# Reading an antibody interface on a SitI3 family protein

The surface this antibody Fv covers on its target, a SitI3 family protein from Paenibacillus, combines several strands, neighbouring loops and a short stretch of helix. Structures and outcomes alike are computed, and none has been tested experimentally.

Target: MFYLFFLAANCPFHDVKRMVVDLLEGAEIIADSADELGLTTDAYHLTVTEGGDGVKFRSEDYRVSLDVQMWFDLYDGVDGRLNELMRFIGAVMQRHEGDCLLESNGDTAILLRKEQLVIADDSRLNGTQRFPFEHLGVSYRNDRTNVKFD

Starting design: VH: QVQLLESGGKLVKPGGSLRLSCAASGFTFSSHDMIWIRQAPGKGLEWISYIDSDSFNIIYADSLMGRFTISRDNAKNSLYLQMNSLRTEDTAVYYCARVATYRYRRDGVEFSFSHWGQGTLVTVSS VL: DIVMTQSPLSLPVTPGEPASISCRSSQSLLSDYSYRRFEWYLQKPGQSPQLLIYLASNRASGVPDRFSGSGSGTDFTLKISRVEAEDAGVYYCMQTFRGQRTFGGGTKVEIK

Backbone model:
């Protein structure tokens, strides 16, 4: 299971990397270069990059100007791993006010902030439990994110 | 010792229904993502469905189009596959499996096994 | 739809000789990271499939070092440096893409 988070950070990439390291204090740094940061936590592996096709396609699809991609590989056998993911995503959203998008498996948009409106949508995950959005720590509306912008 | 044991495979007529079970032991079932895979006689492997540990996310192969339902009961260490509107093309050995897991470390990759059950045969025939 | 195409479909090999199996996906929207979703499996006669390679190039525990995996993007290769009798079976590649898990059609390795 993996998640993709896209953000309009609107700042130099090295500042994004510093924020991520600060928010994940105690995480093990796996890779650190001019264009990539890789970390591992007890709950997931995280790769942070600037630009790329993923950012380009989502910026076009949602009519937003995203600039950073965060790839989360969730570890199996870890209780509360999605709570930890939600806490981190929420912390990033509090630090940066730009548009953002969270996708399940690089396909299903489950969280969208566009023009300060925050929408949470687990209706397409087909689960029997509510996705743990309460751990975001930011205000959101439960609605649909599946409107595609042309 | 990790064990996955499928059961419930039998002969059914086209249009019928069948529920498969997968009993898990030797690991913390409630913390692991699970999948179903099938293999028709003399054919390759075909993934059917996925369910995460907490049932937040359930995914099906596009070809199954709502005929099958995956579920789990973490209190019973059990995974299920409900199959409806069965067709002769659904004749296969059905496997449950625990997804392969790994952890990145600075000094390499720690690996935890995937594990597959022995399979249960479903035959759909007139 | 993702299609995983394996080549060859059948591979007779003399013991001690090398073998090479290729697998191609029809697309990868996350091309630089596709290796993170790529695995090789072996199904020996009468057995359940077993994992050989994960993350495109990492051997699973207990897999001999004669097995090696490589590739990225849409093109992946499994190599056996010196084939042994117990290596006979059907080899499958598998890729996870947008939550879908897609197996290749298989390569039957026969020892001659």
């Amino acid at each position: 299971m993996f998640y993709l988070f896209f953000l309009a950070a609107n700042c130099p990439f090295h500042d994004v990397k510093r924020m991520v390291v600060d928010l994940l204090e105690g995480a093990e740094i796996i890779a650190d270069s001019a264009d990539e940061l890789g970390l591992t936590t007890d709950a997931y592996h995280l790769t942070v990059t600037e630009g790329g096709d993923g950012v380009k396609f989502r910026s076009e699809d949602y009519r937003v100007s995203l600039d950073v991609q965060m790839w989360f590989d969730l570890y199996d056998g870890v209780d509360g791993r999605l709570n930890e993911l939600m806490r981190f995503i929420g912390a990033v959203m509090q630090r940066h006010e730009g548009d953002c998008l969270l996708e399940s498996n690089g396909d299903t948009a489950i969280l969208l902030r566009k023009e300060q409106l925050v929408i949470a949508d687990d209706s397409r995950l087909n689960g029997t439990q509510r996705f743990p959005f309460e751990h975001l720590g930011v205000s959101y509306r439960n609605d649909r994110t599946n409107v595609k912008f042309d | 010792q990790v064990q996955l044991l499928e059961s419930g495979g039998k002969l059914v007529k086209p249009g019928g229904s069948l529920r498969l079970s997968c009993a898990a032991s030797g690991f913390t079932f409630s913390s692991h993502d699970m999948i179903w895979i099938r293999q028709a006689p003399g054919k390759g492997l075909e993934w059917i469905s996925y369910i995460d540990s907490d049932s937040f996310n359930i995914i099906y192969a596009d070809s199954l189009m709502g005929r099958f339902t995956i579920s789990r009961d973490n209190a019973k260490n059990s995974l299920y596959l409900q199959m409806n509107s069965l067709r002769t093309e659904d004749t296969a050995v059905y496997y449950c499996a625990r997804v392969a897991t790994y952890r990145y470390r600075r000094d390499g990759v720690e690996f935890s096994f995937s594990h597959w059950g022995q399979g249960t045969l479903v035959t759909v025939s007139s | 739809d993702i299609v995983m195409t394996q080549s060859p479909l059948s591979l007779p090999v003399t013991p001690g000789e090398p073998a090479s199996i290729s697998c191609r996906s029809s697309q990868s929207l996350l091309s630089d990271y596709s290796y993170r979703r790529f695995e090789w499996y072996l199904q020996k006669p009468g057995q359940s499939p077993q994992l050989l390679i994960y993350l495109a190039s990492n051997r699973a525990s207990g897999v001999p070092d004669r097995f090696s995996g490589s590739g990225s993007g849409t093109d992946f290769t499994l190599k056996i440096s010196r084939v042994e009798a117990e290596d006979a079976g059907v080899y499958y590649c598998m890729q996870t893409f947008r939550g879908q898990r897609t197996f290749g059609g298989g390569t039957k390795v026969e020892i001659k």

Binder residues are marked HC (heavy chain) or LC (light chain); unmarked numbered residues belong to the target. Numbering is sequential along each chain. Each step is compared with the current lead, initially the starting design.

## CDR-H3 and its neighbours

Step 1 puts histidine in place of HC Tyr50, methionine in place of HC Ser55 and lysine in place of HC Tyr104. The originals contact Met1, the Thr128–Gln129 backbone, and His45 and Tyr75, respectively. Does this variant hold the target more tightly?

Prediction: Seemingly not; its grip loosens greatly. HC Lys104 gains Ile30 and Thr40, but the backbone bonds to Tyr75 and Gln129 disappear and Met1 is only grazed. These scattered losses may add up.

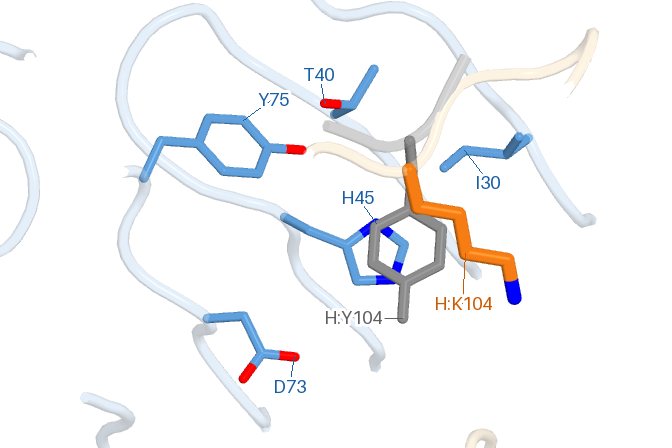
Lysine in place of HC Tyr104 near Ile30, His45 and Tyr75, with the old side chain gray, the new one orange and target residues blue. These views use one predicted model apiece and draw its polar contacts as dashes; the text goes by what most predictions agree on, which may be fewer bonds.

Step 2 tries valine in place of HC Tyr104, proline in place of LC Ser31, which has no steady contact, and alanine in place of LC Gly99, which brushes Asn105. Does this weaken or strengthen the grip?

Prediction: It strengthens it, and all three substitutions enter the current lead. HC Val104 packs against Ile30 and His45, its backbone bonding to both Thr40 and Tyr75. LC Pro31 meets Trp71, while LC Ala99 touches Met1 and hydrogen-bonds to Asn105. Compact nonpolar groups plausibly suit these spots, though the credit is shared.

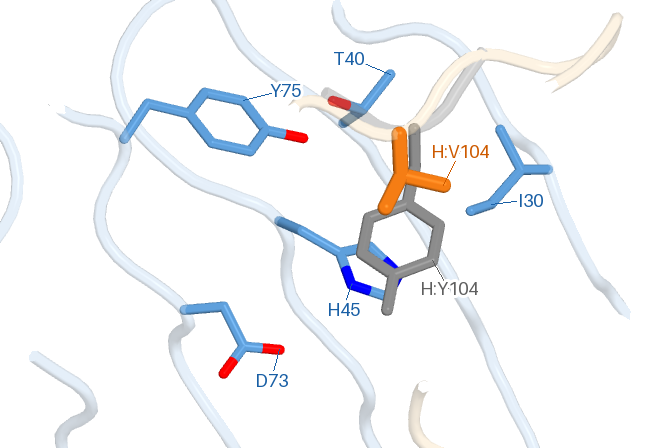
Valine in place of HC Tyr104, with Ile30, Thr40, His45 and Tyr75.

Step 3 puts glutamine in place of both HC Ser31 and HC His32, and histidine in place of HC Thr101. The serine contacts Gly77 and Asp79; the others rest on Asp76. Is binding tighter or looser?

Prediction: Neither, so the lead stays. HC Gln31 keeps the Gly77 backbone bond and HC His101 still meets Asp76, though HC Gln32 makes only glancing contact. A bond between backbones can survive a side-chain change, which may explain the tolerance.

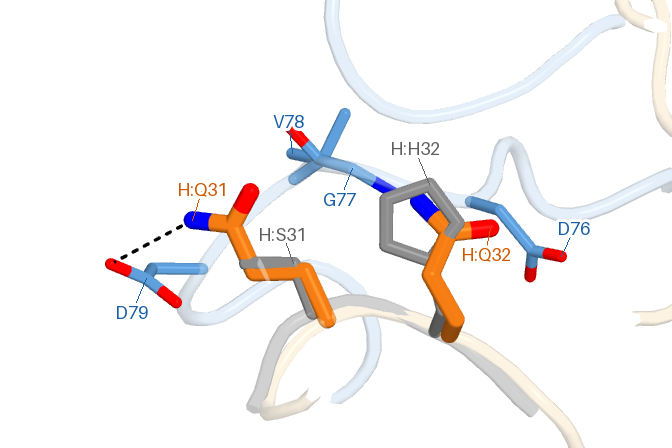
Glutamines in place of HC Ser31 and HC His32, beside Asp76, Gly77 and Asp79.

## Around CDR-H2

Step 4 places lysine at HC Asn57, which touches Met1 and hydrogen-bonds to Tyr3 and Ser104. It adds leucine in place of HC Ile59, which grazes Met1 and Asn105, and threonine in place of LC Asp32, which bonds to Gln69. Would this disrupt binding?

Prediction: Yes, severely. HC Lys57 gains a salt bridge with Asp107 but leaves Met1 and Tyr3. The Gln69 bond goes, as do LC Ala99's contacts and HC Arg103's bond to Asp76. One new charge pair apparently cannot repay these losses.

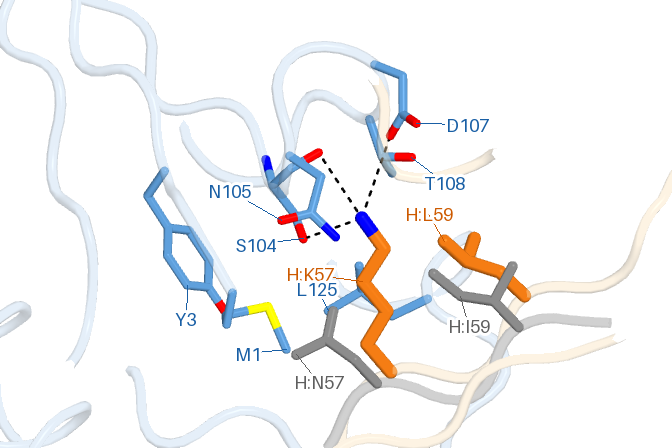
Lysine in place of HC Asn57 and leucine in place of HC Ile59, near Met1, Ser104 and Asp107.

Step 5 tries leucine in place of HC Asn57, phenylalanine in place of HC Tyr102, which skims Tyr75, and alanine in place of HC Arg103, which lies against Tyr75 and bonds to the Asp42 and Asp76 backbones. Would this raise or lower binding?

Prediction: Lower it, most likely. HC Leu57 packs against Met1 and Leu125, and HC Ala103 against Tyr75. Neither side chain can form the old hydrogen bonds, a probable cost.

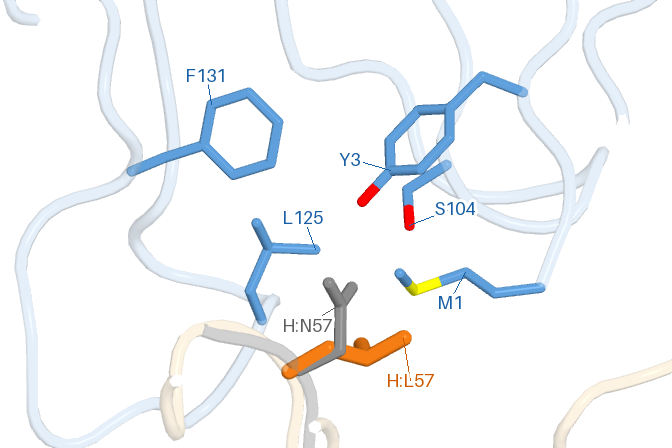
Leucine in place of HC Asn57, among Met1, Tyr3, Ser104 and Leu125.

Step 6 puts valine in place of HC Phe56, which nestles against Leu82 and Gln129 through Pro132. Phenylalanine replaces LC Tyr33, on Thr47, and tyrosine replaces LC Arg98, which contacts Phe2, Asn105 and Asp107. Does this variant hold on more tightly?

Prediction: Seemingly not; its grip stays similar and the lead stands. HC Val56 retains Leu82, Gln129 and Phe131, and LC Phe33 adds Glu36 and Thr49. The Asp107 salt bridge goes, while HC Asp54 forms one with Arg81. Gains may offset losses.

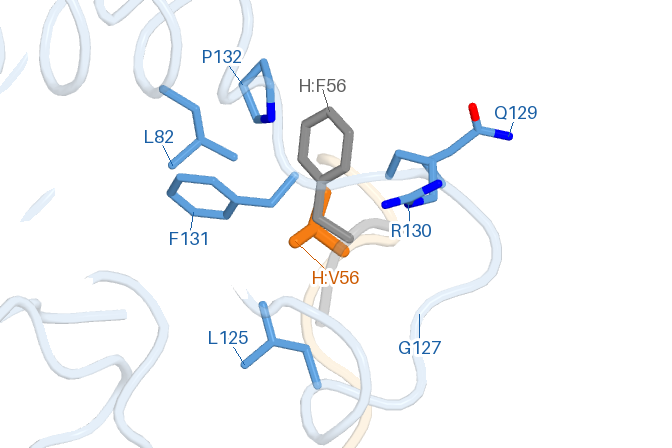
Valine in place of HC Phe56, facing Leu82, Gln129 and Phe131.

Step 7 tries tyrosine in place of HC Phe56, lysine in place of HC Arg106, which contacts Glu28 and Ile29, and glycine in place of LC Pro31, on Trp71. Does the grip weaken or strengthen?

Prediction: Neither, and the lead is unchanged. HC Tyr56 preserves the ring's packing, HC Lys106 keeps only a backbone bond to Glu28, and LC Gly31 scarcely reaches Trp71. The lost contacts seem dispensable in this combination.

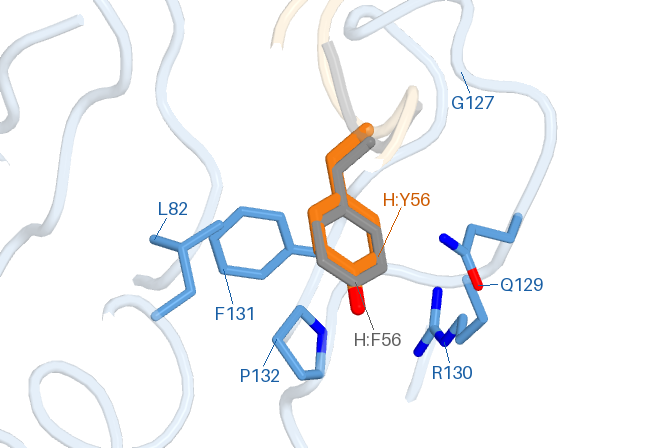
Tyrosine in place of HC Phe56, beside Leu82, Phe131 and Pro132.

Step 8 puts histidine in place of HC Asn57, alanine in place of HC Ile59 and leucine in place of HC Ile58, which lies along Leu125 to Gly127. Is binding tighter or looser?

Prediction: Looser. HC His57 bonds to Ser104 and Asn105 but leaves Met1 and Tyr3, and HC Leu58 loses Gly127. LC Ala99 and LC Gln100 both release Asn105, so the bulkier ring may be unsettling its light-chain neighbours.

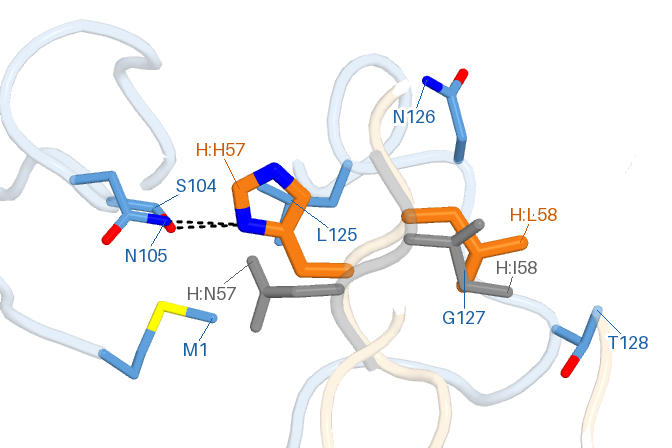
Histidine in place of HC Asn57 and leucine in place of HC Ile58, near Ser104, Asn105 and Leu125.

## The CDR3 loops and the Asp76 region

Step 9 puts methionine in place of HC Val99 and asparagine in place of HC Phe113, neither in steady contact with the target, plus leucine in place of LC Phe97, on Trp71. Would this disrupt binding?

Prediction: No, it enhances binding, and all three substitutions join the lead. LC Leu97 still rests on Trp71, and the other two remain off the target. The contacts do not explain the gain.

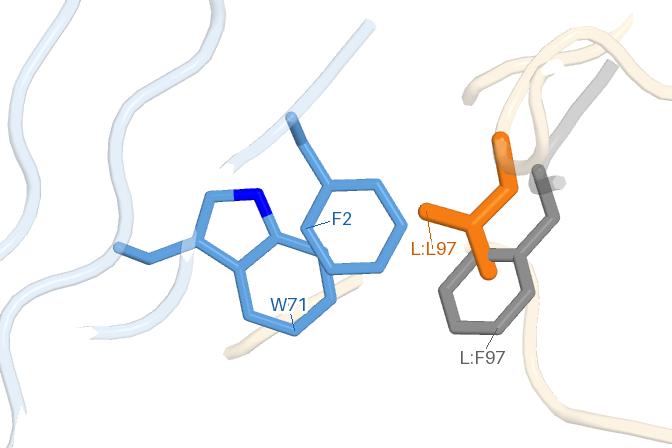
Leucine in place of LC Phe97, with Phe2 and Trp71.

Step 10 puts aspartate in place of both HC Ser30, which brushes Asp79, and HC Ser31, on Gly77. Glutamine replaces HC Arg103, which contacts Tyr75 and Asp76. Would this raise or lower binding?

Prediction: Lower it, most likely. HC Asp31 sits close to the similarly charged Asp79, and HC Gln103 lacks the Asp76 backbone bond. Repulsion and the missing bond could both contribute.

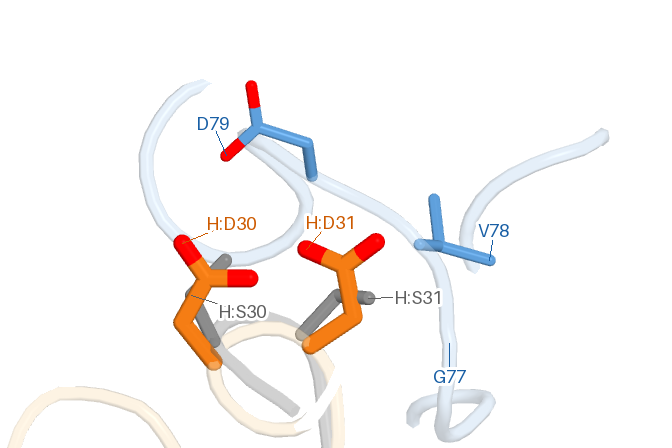
Aspartates in place of HC Ser30 and HC Ser31, near Gly77 and Asp79.

Step 11 tries threonine in place of HC Asp33, which lies against Asp76 and forms a salt bridge with Arg81. Asparagine replaces HC Asp52, which grazes Leu82, and aspartate replaces LC Ala99, on Met1 and Asn105. Does this variant hold on more tightly?

Prediction: Seemingly not; its grip loosens sharply. HC Thr33 bonds to Asp76 but forfeits the salt bridge, LC Asp99 leaves Met1, and HC Ser31 releases Gly77. The bridge may help position CDR-H1.

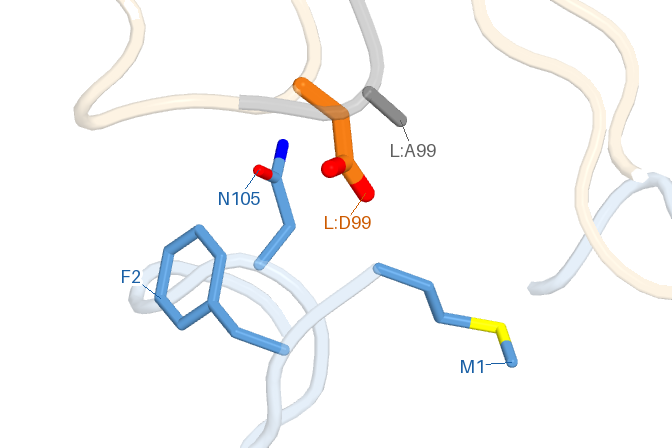
Aspartate in place of LC Ala99, with Met1, Phe2 and Asn105.

## From Met1 across to Tyr75

Step 12 puts asparagine in place of HC Asp52, beside Leu82; threonine in place of HC Asn57, which now also touches Leu125; and serine in place of LC Ala99. Does the grip weaken or strengthen?

Prediction: It weakens. HC Thr57 keeps only Met1, LC Ser99 keeps only Asn105, and bonds to Asp76, Asn126 and Gln129 vanish elsewhere. Threonine may branch too close to its backbone to reach Ser104.

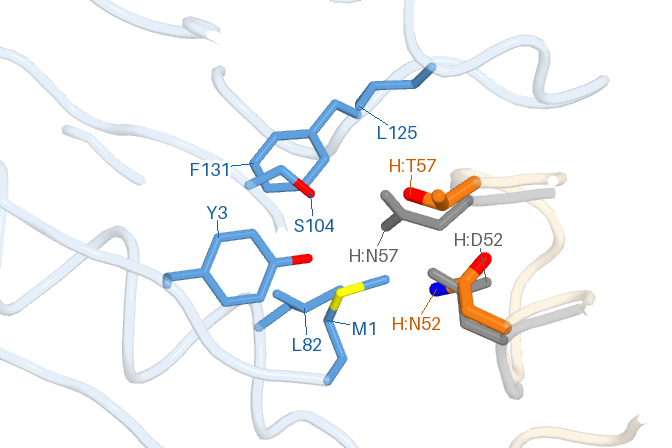
Threonine in place of HC Asn57 and asparagine in place of HC Asp52, near Met1, Leu82 and Ser104.

Step 13 tries serine in place of HC Asp54, whose backbone bonds to Gln129, glutamate in place of HC Asn57 and tyrosine in place of HC Arg103. Is binding tighter or looser?

Prediction: About the same, so the lead stays. HC Ser54 only skims Gln129, and HC Glu57 retains Ser104 and Leu125 without Met1 or Tyr3. HC Tyr103 preserves both Tyr75 packing and the Asp76 backbone bond, suggesting that this bond matters more than positive charge.

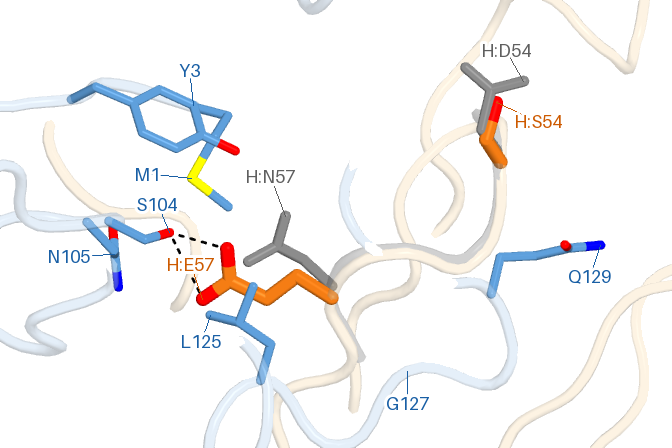
Glutamate in place of HC Asn57 and serine in place of HC Asp54, near Ser104, Leu125 and Gln129.

Step 14 puts threonine in place of HC Asp33, Arg81's partner, and lysine in place of both HC Arg103 and HC Arg106, which bond to the Asp76 and Ile29 backbones. Would this disrupt binding?

Prediction: Yes, severely. HC Lys103 packs against Thr40 and Tyr75, but the salt bridge and both of those bonds disappear. Since HC Lys106 is tolerated in step 7, suspicion falls on the other two substitutions.

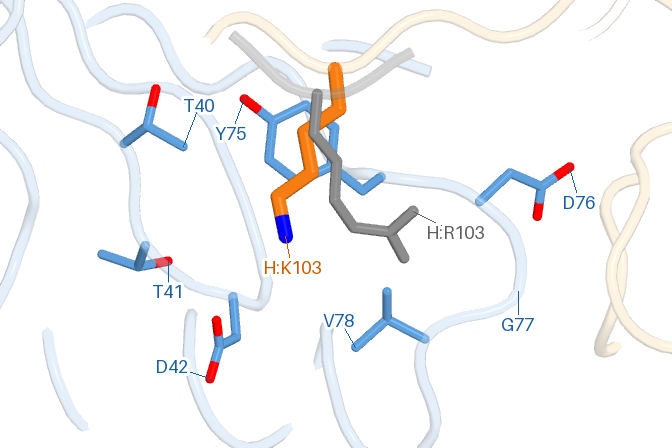
Lysine in place of HC Arg103, beside Thr40, Tyr75 and Asp76.

## What this target asks of a binder

The best design combines steps 2 and 9: HC Met99, HC Val104, HC Asn113, LC Pro31, LC Leu97 and LC Ala99. Its predicted binding is far better than the starting design's, with a confidently modelled interface.

Final design: VH: QVQLLESGGKLVKPGGSLRLSCAASGFTFSSHDMIWIRQAPGKGLEWISYIDSDSFNIIYADSLMGRFTISRDNAKNSLYLQMNSLRTEDTAVYYCARMATYRVRRDGVEFSNSHWGQGTLVTVSS VL: DIVMTQSPLSLPVTPGEPASISCRSSQSLLPDYSYRRFEWYLQKPGQSPQLLIYLASNRASGVPDRFSGSGSGTDFTLKISRVEAEDAGVYYCMQTLRAQRTFGGGTKVEIK

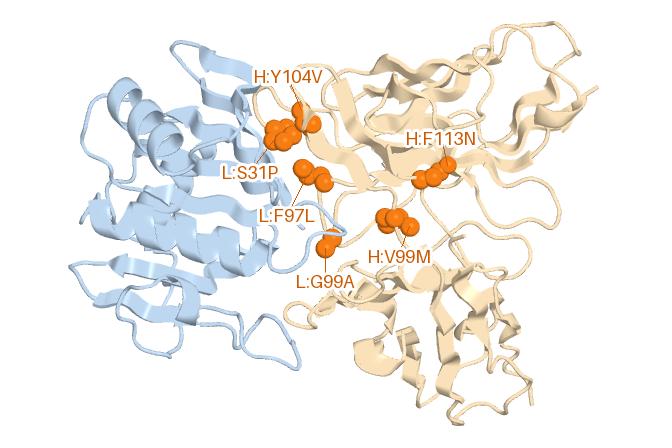
The final complex, with the target pale blue, the binder pale orange and side chains that differ from the start as orange spheres.

Substitutions come in groups, so individual preferences are inferences. The predictions favor an acid at HC 33 facing Arg81, and arginine or tyrosine at HC 103 to reach the Asp76 backbone. They favor compact nonpolar residues at HC 104, by Ile30, and LC 99, by Met1. CDR-H2 supplies backbone bonds along Leu125 to Gln129, with a hydrophobic or aromatic side chain at HC 56 against Leu82 and Phe131. At HC 57, asparagine bonding to Ser104 is the safest choice, with glutamate tolerated in one combination.

The predictions argue against extra negative charge beside Asp79, threonine at HC 33, lysine at HC 57 or HC 104, polar residues at LC 99, and replacements at HC 103 that let go of Asp76.